Engineer: The target is a LuxR family regulatory protein from the Terrabacteria group, possibly just one domain: MQEAIRRSKNIKHVAEYEKKLLEVQMLIERVTGDREVQVLNWMLDGDSHRWIGQHMALSATSIKRIKDNIVKQMIA

The starting binder is this antibody Fv: VH: QVQLVQSGAEVKKPGASVKVSCKASGYDFRFYYIHWVRQAPGQGLEWMGRILLKVGATKYAPRLQDRVTMTRDTSTSTVYMELSSLRSEDTAVYYCARNEPPYPSYWGQGTTVTVSS VL: DVVMTQSPLSLPVTLGQPASISCKSSQSVLYLDGFIDLNWFQQRPGQSPRRLIYEASNRDSGVPDRFSGSGSGTDFTLKISRVEAEDVGVYYCMQNLQAPETFGQGTRLEIK

Predicted structure:
């Protein structure tokens, strides 16, 4: 009985995760520019604007502006 | 060293599907994204789409959107491109590529797909 | 879609002489902060493509300094200051400002 309850709980958690992942994928699909996709991919890893700037050879200010443009595309 | 190694050549009939693999090594697979580009015999390059490897998000060329699917398997560091409802004009060399500046450009060796009746 | 148009499509060149390839985009490929989302690729016979130039003028690591890119807005140029035998191949410009990413038709460089 407890094993069946645990399995049911795990199935529901996996389904909620997959739904949230699909929603994120659909938002990312709206982003069209290669530079924006590169910045977004690093942000999904949780990296700071400064760290991302170092890896793309860009200033932290440029990364922030790129992020703002990413959000604009996702909302549109 | 960074490598993208693709699966071997395929011969298919019209109406079939093909699934080409691209195995990445020499870097952290999740931090980059992969493009797929094809080249028909004697023709130029055609961008097919890209996939973000961390979350599996995709963007496809509108011309191919109804027939192309890109997926990845993070446990094997492998990207897949599947093209369905094949036609003779899909005969091409298919490339996977990592082209993220300022890092060097890396391309797979190409996979020849021949579609003939 | 952003259309990329190259000229010439065929470029025979004498060894040691300069070569110049033009690429025009149907709309601006300028991004914020003055970034230019224009790239050049080389494909040698029988090989996979290789990126030479990103952001219109930045050479990739390992690309000889005889290759240079320039241009702005919609007009771009790839120059080879002194053509060598290893430069034989097809050269493509490509924009990555927006999807679908698009290539020019290619310029076949051959030695006379």
């Amino acid at each position: 009985m407890q094993e069946a309850i645990r399995r049911s709980k795990n199935i529901k958690h996996v389904a909620e995760y997959e739904k949230k992942l699909l929603e994120v994928q659909m938002l990312i699909e709206r982003v069209t520019g290669d530079r924006e996709v590169q910045v977004l991919n690093w942000m999904l890893d949780g990296d700071s604007h400064r760290w991302i700037g170092q890896h793309m050879a860009l200033s932290a200010t440029s990364i922030k502006r790129i992020k703002d443009n990413i959000v604009k595309q996702m909302i549109a | 060293q960074v490598q993208l190694v693709q699966s071997g050549a395929e011969v298919k009939k019209p109406g079939a599907s093909v699934k080409v693999s691209c195995k990445a090594s020499g870097y952290d697979f999740r931090f980059y994204y992969i493009h797929w580009v094809r080249q028909a015999p004697g023709q130029g390059l055609e961008w097919m789409g890209r996939i973000l490897l961390k979350v599996g998000a995709t963007k496809y060329a509108p011309r191919l959107q109804d027939r192309v699917t890109m997926t990845r398997d993070t446990s094997t560091s492998t990207v897949y491109m599947e093209l369905s409802s094949l036609r003779s004009e899909d005969t091409a060399v298919y490339y996977c590529a990592r082209n993220e500046p300022p890092y060097p450009s890396y391309w797979g060796q190409g996979t020849t797909v021949t579609v003939s009746s | 879609d952003v259309v990329m148009t190259q000229s010439p499509l065929s470029l025979p060149v004498t060894l040691g002489q300069p070569a110049s390839i033009s690429c025009k985009s149907s709309q601006s490929v300028l991004y914020l902060d003055g970034f230019i989302d224009l790239n050049w690729f080389q494909q040698r016979p029988g090989q996979s493509p290789r990126r030479l130039i990103y952001e219109a003028s930045n050479r990739d690591s390992g690309v000889p300094d005889r290759f240079s890119g320039s241009g702005s807005g919609t007009d771009f140029t790839l120059k080879i200051s002194r053509v060598e035998a290893e430069d034989v191949g097809v050269y493509y410009c490509m924009q990555n400002l927006q999807a679908p990413e698009t290539f020019g038709q290619g310029t076949r460089l051959e030695i006379k």

Where do they meet?

Analyst: On a mostly helical surface. The heavy chain covers target residues around Q25, V37, Q38, N41 and D45, the light chain meets R35, E36 and R65, and both approach D34. Binder residues carry H: or L:, numbered sequentially along each chain, and target residues have no prefix. Every structure and binding effect here is a computational prediction, not a measurement.

Engineer: Is complex formation favoured or disfavoured by H:K59→N with L:D33→A?

Analyst: Strongly disfavoured, in the prediction. In the template, meaning the best design so far, H:K59 in CDR-H2 hydrogen-bonds to the E29 backbone, while L:D33 in CDR-L1 bonds to S62 and forms a salt bridge with R65. Alanine can do neither, which may contribute, but this design has no reliable structure to inspect.

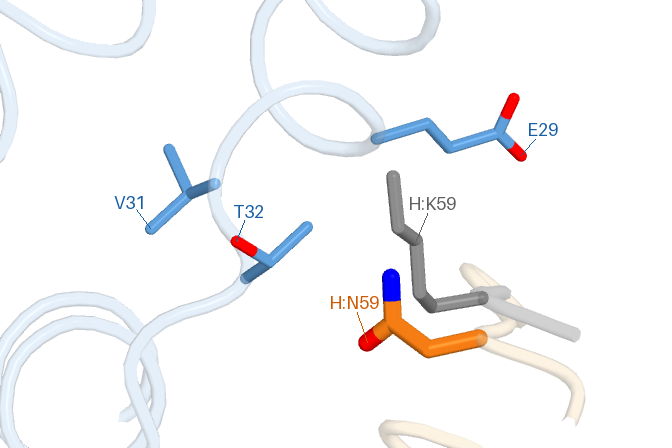
H:K59→N near E29, V31 and T32, with the old side chain gray, the new one orange and target residues blue. Each close-up shows one of several predicted models, with close polar atoms joined by dashes; some don't hold up in repeat predictions, and the text doesn't count them.

Engineer: Should I worry about H:T58→M, H:Y103→R and L:D33→E?

Analyst: Yes, binding is predicted to worsen greatly. H:T58 only grazes E29, but H:Y103 in CDR-H3 rests against H55 and bonds to its backbone. Arginine replaces that ring with a charge, and glutamate lengthens the acid facing R65. The new arrangement is uncertain, so the cause stays open.

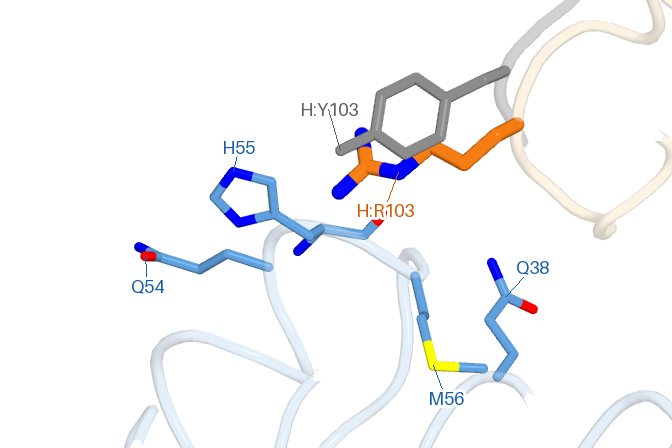
H:Y103→R, laid onto the template's pose, with Q38, Q54, H55 and M56.

Engineer: Do H:Y33→F, H:T58→Y and L:L97→I strengthen or weaken the complex?

Analyst: They are predicted to weaken it. H:Y33 in CDR-H1 lies against D34, V37 and Q38 and hydrogen-bonds to D34, whereas the other positions are peripheral. Losing the hydroxyl could matter, but no dependable pose confirms that.

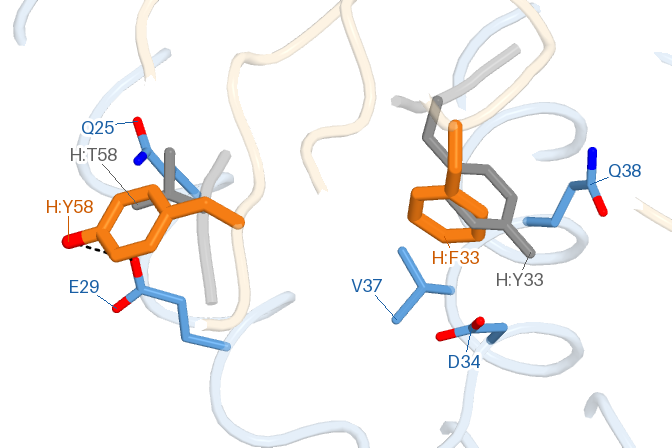
H:Y33→F and H:T58→Y with Q25, E29, D34, V37 and Q38.

Engineer: Does H:G56→D alone favour or disfavour the complex?

Analyst: It sharply disfavours it, as modelled. This CDR-H2 glycine just brushes Q25. The aspartate cannot be placed with confidence, but I infer that the loop needs glycine's small size or backbone freedom, or tolerates charge poorly here.

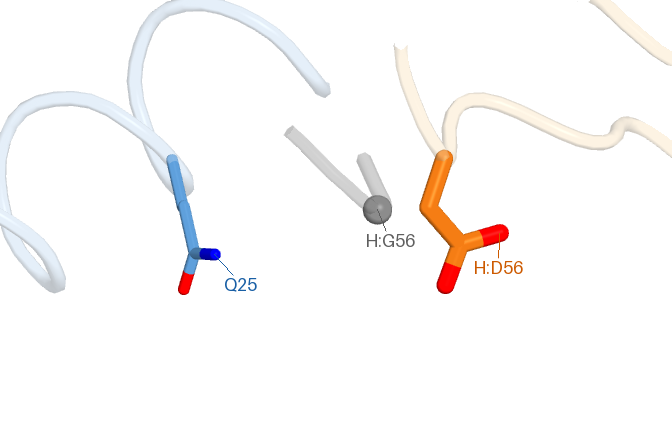
H:G56→D beside Q25.

Engineer: Could H:F31→R damage binding?

Analyst: No, it is expected to enhance it. The CDR-H1 phenylalanine sits against W42 and the acidic D45. Arginine keeps the W42 contact and the backbone bond to N41, reaches W51, and forms salt bridges with D45 and D47. That charge match plausibly outweighs H:Y103 losing its bond to H55. This design becomes the template.

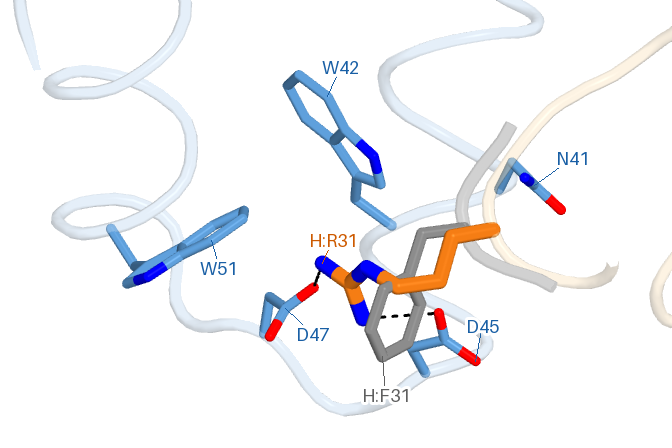
H:F31→R with N41, W42, D45, D47 and W51.

Engineer: Is the complex stronger or weaker with H:Y33→W and L:Y31→L?

Analyst: Much weaker, by prediction. Tryptophan adds bulk against D34, V37 and Q38. In CDR-L1, leucine removes a tyrosine that contacts R35, E36 and I66 and hydrogen-bonds to E36. Either could be responsible, and there is no trustworthy pose to separate them.

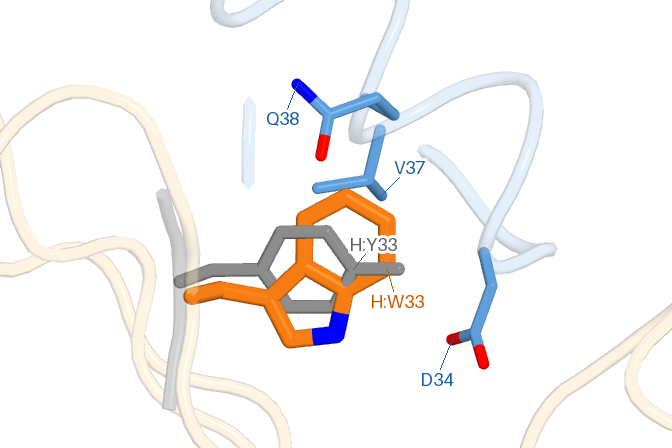
H:Y33→W with D34, V37 and Q38.

Engineer: Is binding favoured or disfavoured by H:H35→Y, H:R50→T and H:Y103→F?

Analyst: Disfavoured, in the model. H:Y35 gains a hydrogen bond to D34, and H:F103 spreads from W42 onto H55 and M56. However, H:R50 in CDR-H2 bonds to the V31 backbone and leans on V37, while the shorter threonine makes no lasting contact. That loss may outweigh the gains.

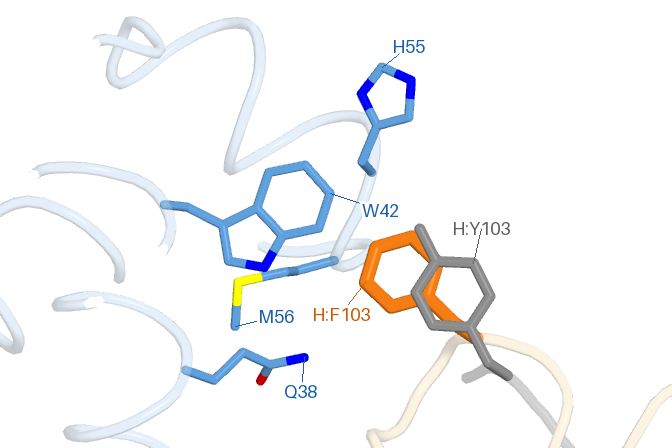
H:Y103→F with Q38, W42, H55 and M56.

Engineer: Should H:Y32→L with H:Y103→F concern me?

Analyst: No, predicted binding stays about the same. Either residue at H:32 only skims N41, and H:F103 keeps W42 while adding H55. The H:Y103 hydroxyl seems dispensable, which points to the other substitutions in the previous design. The template is unchanged.

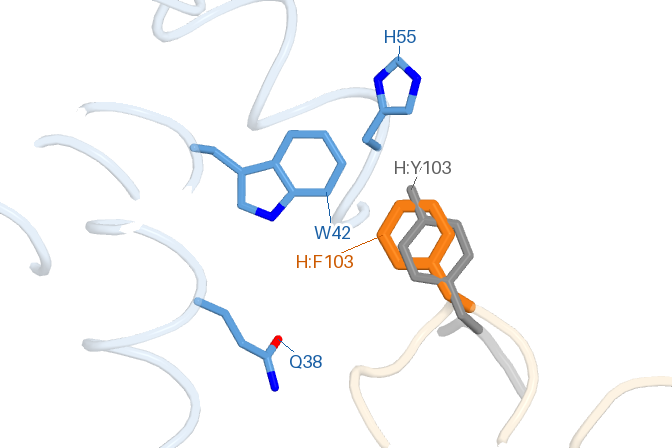
H:Y103→F with Q38, W42 and H55.

Engineer: Do H:H35→A, L:D33→N and L:F35→Y strengthen or weaken the complex?

Analyst: They weaken the modelled complex. L:N33 still hydrogen-bonds to R65 but, being neutral, loses the salt bridge. H:A35 gives up a faint contact with D34, and L:Y35 meets R35 and L58 as phenylalanine does. The lost charge is a plausible cause, though it is not isolated.

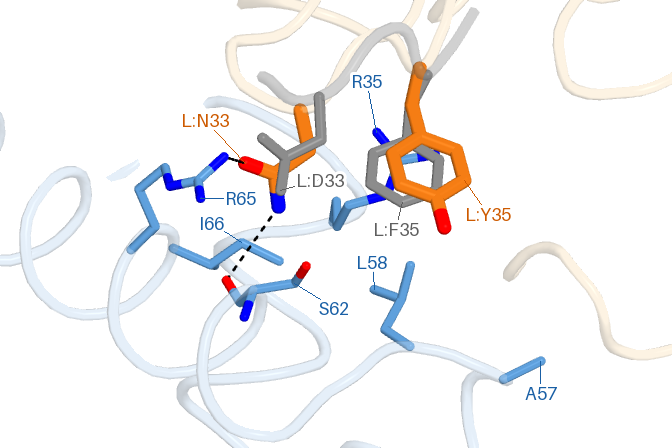
L:F35→Y and L:D33→N with R35, A57, L58, S62, R65 and I66.

Engineer: Is complex formation favoured or disfavoured by H:Y33→I with L:G34→E?

Analyst: Favoured, the prediction says. Isoleucine keeps V37 and Q38 while releasing D34. In CDR-L1, glycine has no stable contact, but glutamate bonds to S62 and forms a salt bridge with R65. Nearby, L:L32 gains a backbone bond to R65. An added acid suits that basic spot, although either substitution could supply the benefit. Both enter the template.

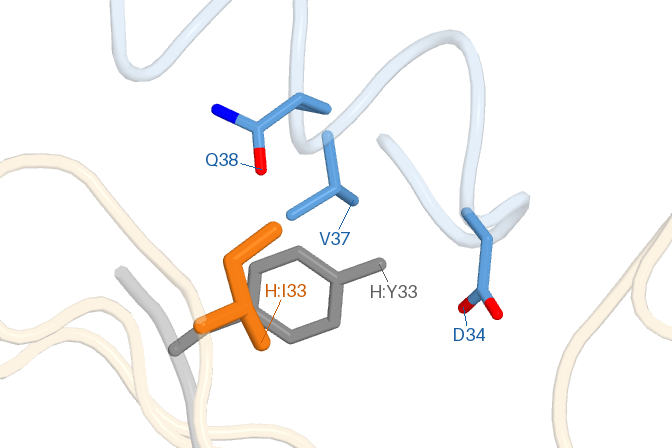
H:Y33→I with D34, V37 and Q38.

Engineer: Should I worry about H:A57→T, L:E55→Y and L:L97→E?

Analyst: Yes, binding is predicted to worsen. H:T57 keeps Q25 but loses I28. In CDR-L2, L:Y55 trades the salt bridge with R35 for packing and hydrogen bonding there, plus a bond to the M56 backbone. L:E97 hardly engages the target, and its neighbour L:N96 loses its backbone bond with D34. The new contacts apparently fail to cover the losses.

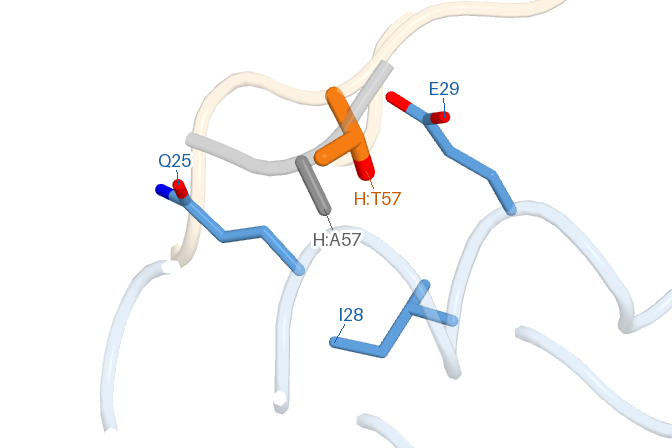
H:A57→T with Q25, I28 and E29.

Engineer: Do H:I33→F and H:Y103→P strengthen or weaken the complex?

Analyst: Neither, as computed. Phenylalanine adds D34 to the V37 and Q38 contacts, while proline leaves H55. Contacts shift along CDR-H3, with H:P101 taking over M56 from H:P102, and H:N99 bonding to Q38 as H:E100 leaves it. These exchanges may cancel, and the template stays.

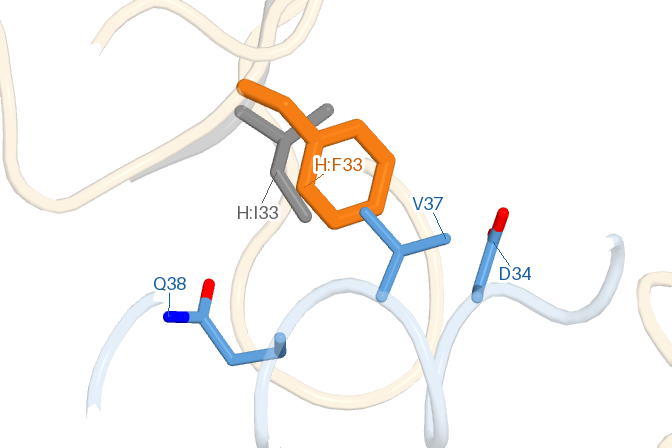
H:I33→F with D34, V37 and Q38.

Engineer: Does H:K54→R favour or disfavour complex formation?

Analyst: Neither; predicted formation is essentially unaffected. This CDR-H2 position loses its contact with L44 but keeps the salt bridge to D45, so either positive side chain seems to serve. The template retains lysine.

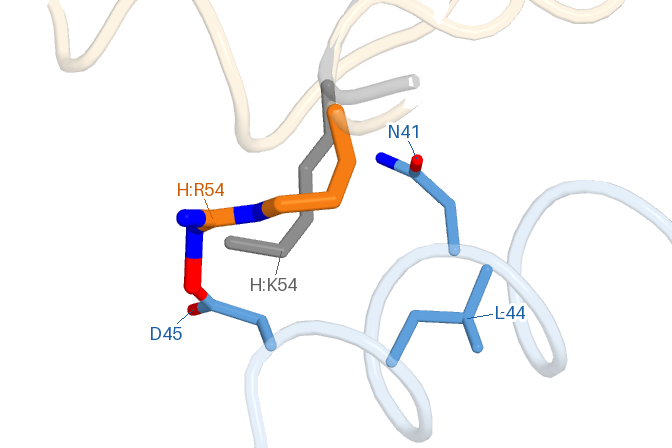
H:K54→R with N41, L44 and D45.

Engineer: Could H:R31→S, H:E100→V and L:F35→I damage binding?

Analyst: No, they are predicted to enhance it. Serine keeps the backbone bonds to Q38, N41 and W42 while giving up W51 and the salt bridges to D45 and D47. Valine retains Q38 and removes a charge from CDR-H3, and isoleucine keeps R35 and L58 but loses I66. Elsewhere, hydrogen bonds appear from H:I33 to Q38, H:H35 to D34 and H:K59 to E29. A better overall fit may explain the gain, but no single substitution can take the credit. This is the new template.

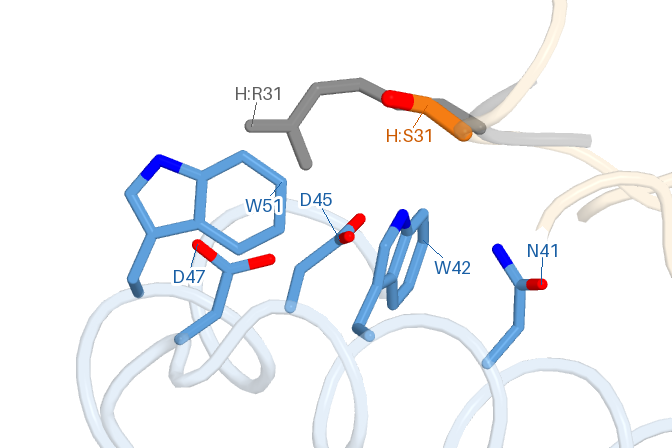
H:R31→S with N41, W42, D45, D47 and W51.

Engineer: Does H:N99→Y strengthen or weaken the complex?

Analyst: It weakens it, in the model. Either side chain at this CDR-H3 position scarcely reaches D34, yet with tyrosine H:H35 loses its bond to D34 and L:E101 no longer rests against it. The larger ring probably disturbs its neighbours.

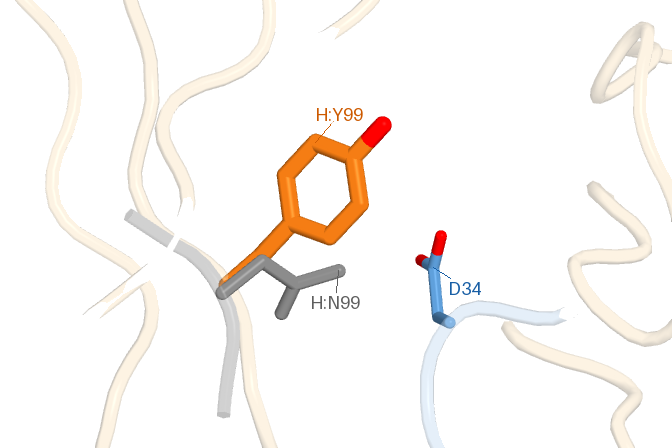
H:N99→Y near D34.

Engineer: Is binding favoured or disfavoured by H:Y103→F, L:D37→N and L:L97→I?

Analyst: Heavily disfavoured, by prediction. L:D37 in CDR-L1 forms a salt bridge with R35, whereas asparagine holds no steady contact, and L:Y31 also slips off R35. H:F103 adds W42 and M56, and L:I97 stays marginal. Since H:Y103→F appears tolerated in an earlier design, the lost acid is the leading suspect.

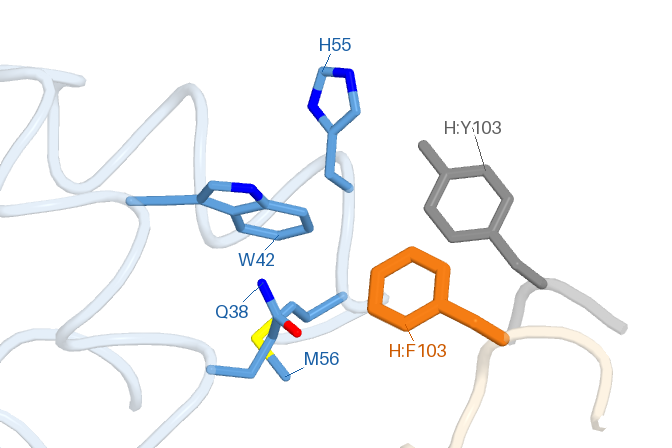
H:Y103→F with Q38, W42, H55 and M56.

Engineer: Should H:I33→W, H:Y103→F and L:Y31→R concern me?

Analyst: Yes, binding is expected to be far worse. L:R31 forms a salt bridge with E36 but loses tyrosine's packing against R35, E36 and I66. H:W33 and H:F103 touch more of the target, yet H:H35 loses its bond to D34, and H:V55 and H:A57 lose their hold on Q25. Both designs with tryptophan at H:33 also replace L:Y31, so crowding and the missing tyrosine remain inseparable explanations.

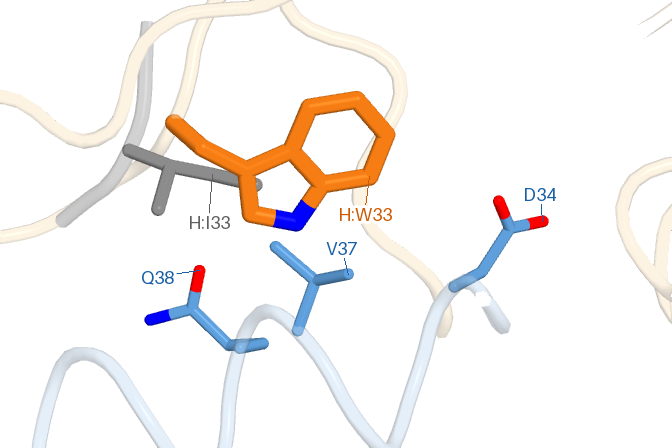
H:I33→W with D34, V37 and Q38.

Engineer: Does L:L32→V strengthen or weaken the complex?

Analyst: It is predicted to weaken it. This CDR-L1 leucine spans R65, I66 and N69 and makes a backbone bond to R65. Valine keeps only the packing against R65, probably because it is shorter and branches closer to the backbone.

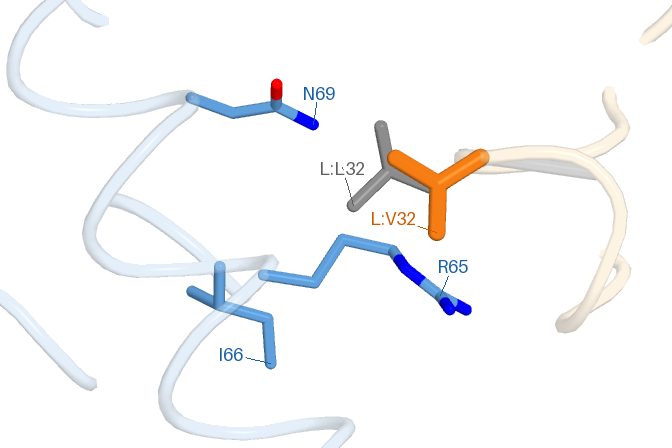
L:L32→V with R65, I66 and N69.

Engineer: Which design is best overall?

Analyst: The one carrying H:F31→S, H:Y33→I, H:E100→V, L:G34→E and L:F35→I. Its predicted binding is far better than the starting design's, and its interface is confidently modelled. Its sequence is: VH: QVQLVQSGAEVKKPGASVKVSCKASGYDFRSYIIHWVRQAPGQGLEWMGRILLKVGATKYAPRLQDRVTMTRDTSTSTVYMELSSLRSEDTAVYYCARNVPPYPSYWGQGTTVTVSS VL: DVVMTQSPLSLPVTLGQPASISCKSSQSVLYLDEIIDLNWFQQRPGQSPRRLIYEASNRDSGVPDRFSGSGSGTDFTLKISRVEAEDVGVYYCMQNLQAPETFGQGTRLEIK

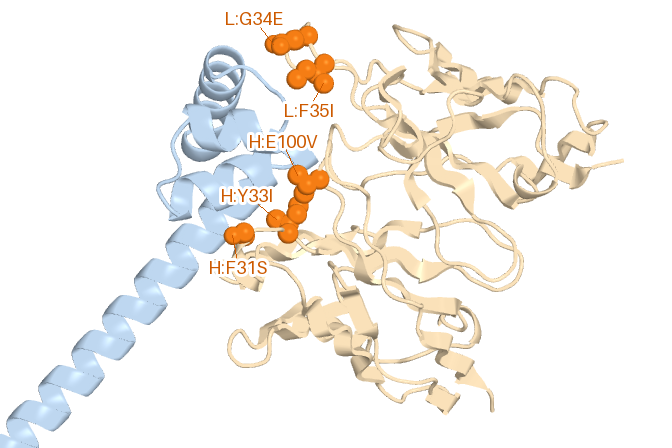
The final complex, with the target pale blue, the binder pale orange and side chains that differ from the start as orange spheres.

Engineer: What does this target want from a binder?

Analyst: The predictions favour acids facing its arginines, with L:D37 and L:E55 at R35, and L:E34 at R65. Alongside them they favour the ring and hydroxyl of L:Y31 at E36, the reach of L:L32 across R65, I66 and N69, and a hydrophobic residue at L:35 against R35 and L58.

On the heavy chain, the favoured design sets moderately sized hydrophobic residues against the central helix, H:I33 at V37 and H:V100 at Q38. Backbone hydrogen bonds tie CDR-H1 to Q38, N41 and W42, so serine suffices at H:31 in that setting. H:H35 and L:N96 bond to D34, H:R50 and H:K59 reach the target's backbone, and either lysine or arginine at H:54 pairs with D45.

The clearest things to avoid, each unfavourable alone in the predictions, are aspartate at H:56, tyrosine at H:99 and valine at L:32. Combined substitutions also argue, less directly, against changing L:D33, L:D37 or L:E55, replacing L:Y31, shortening H:R50 or putting tryptophan at H:33.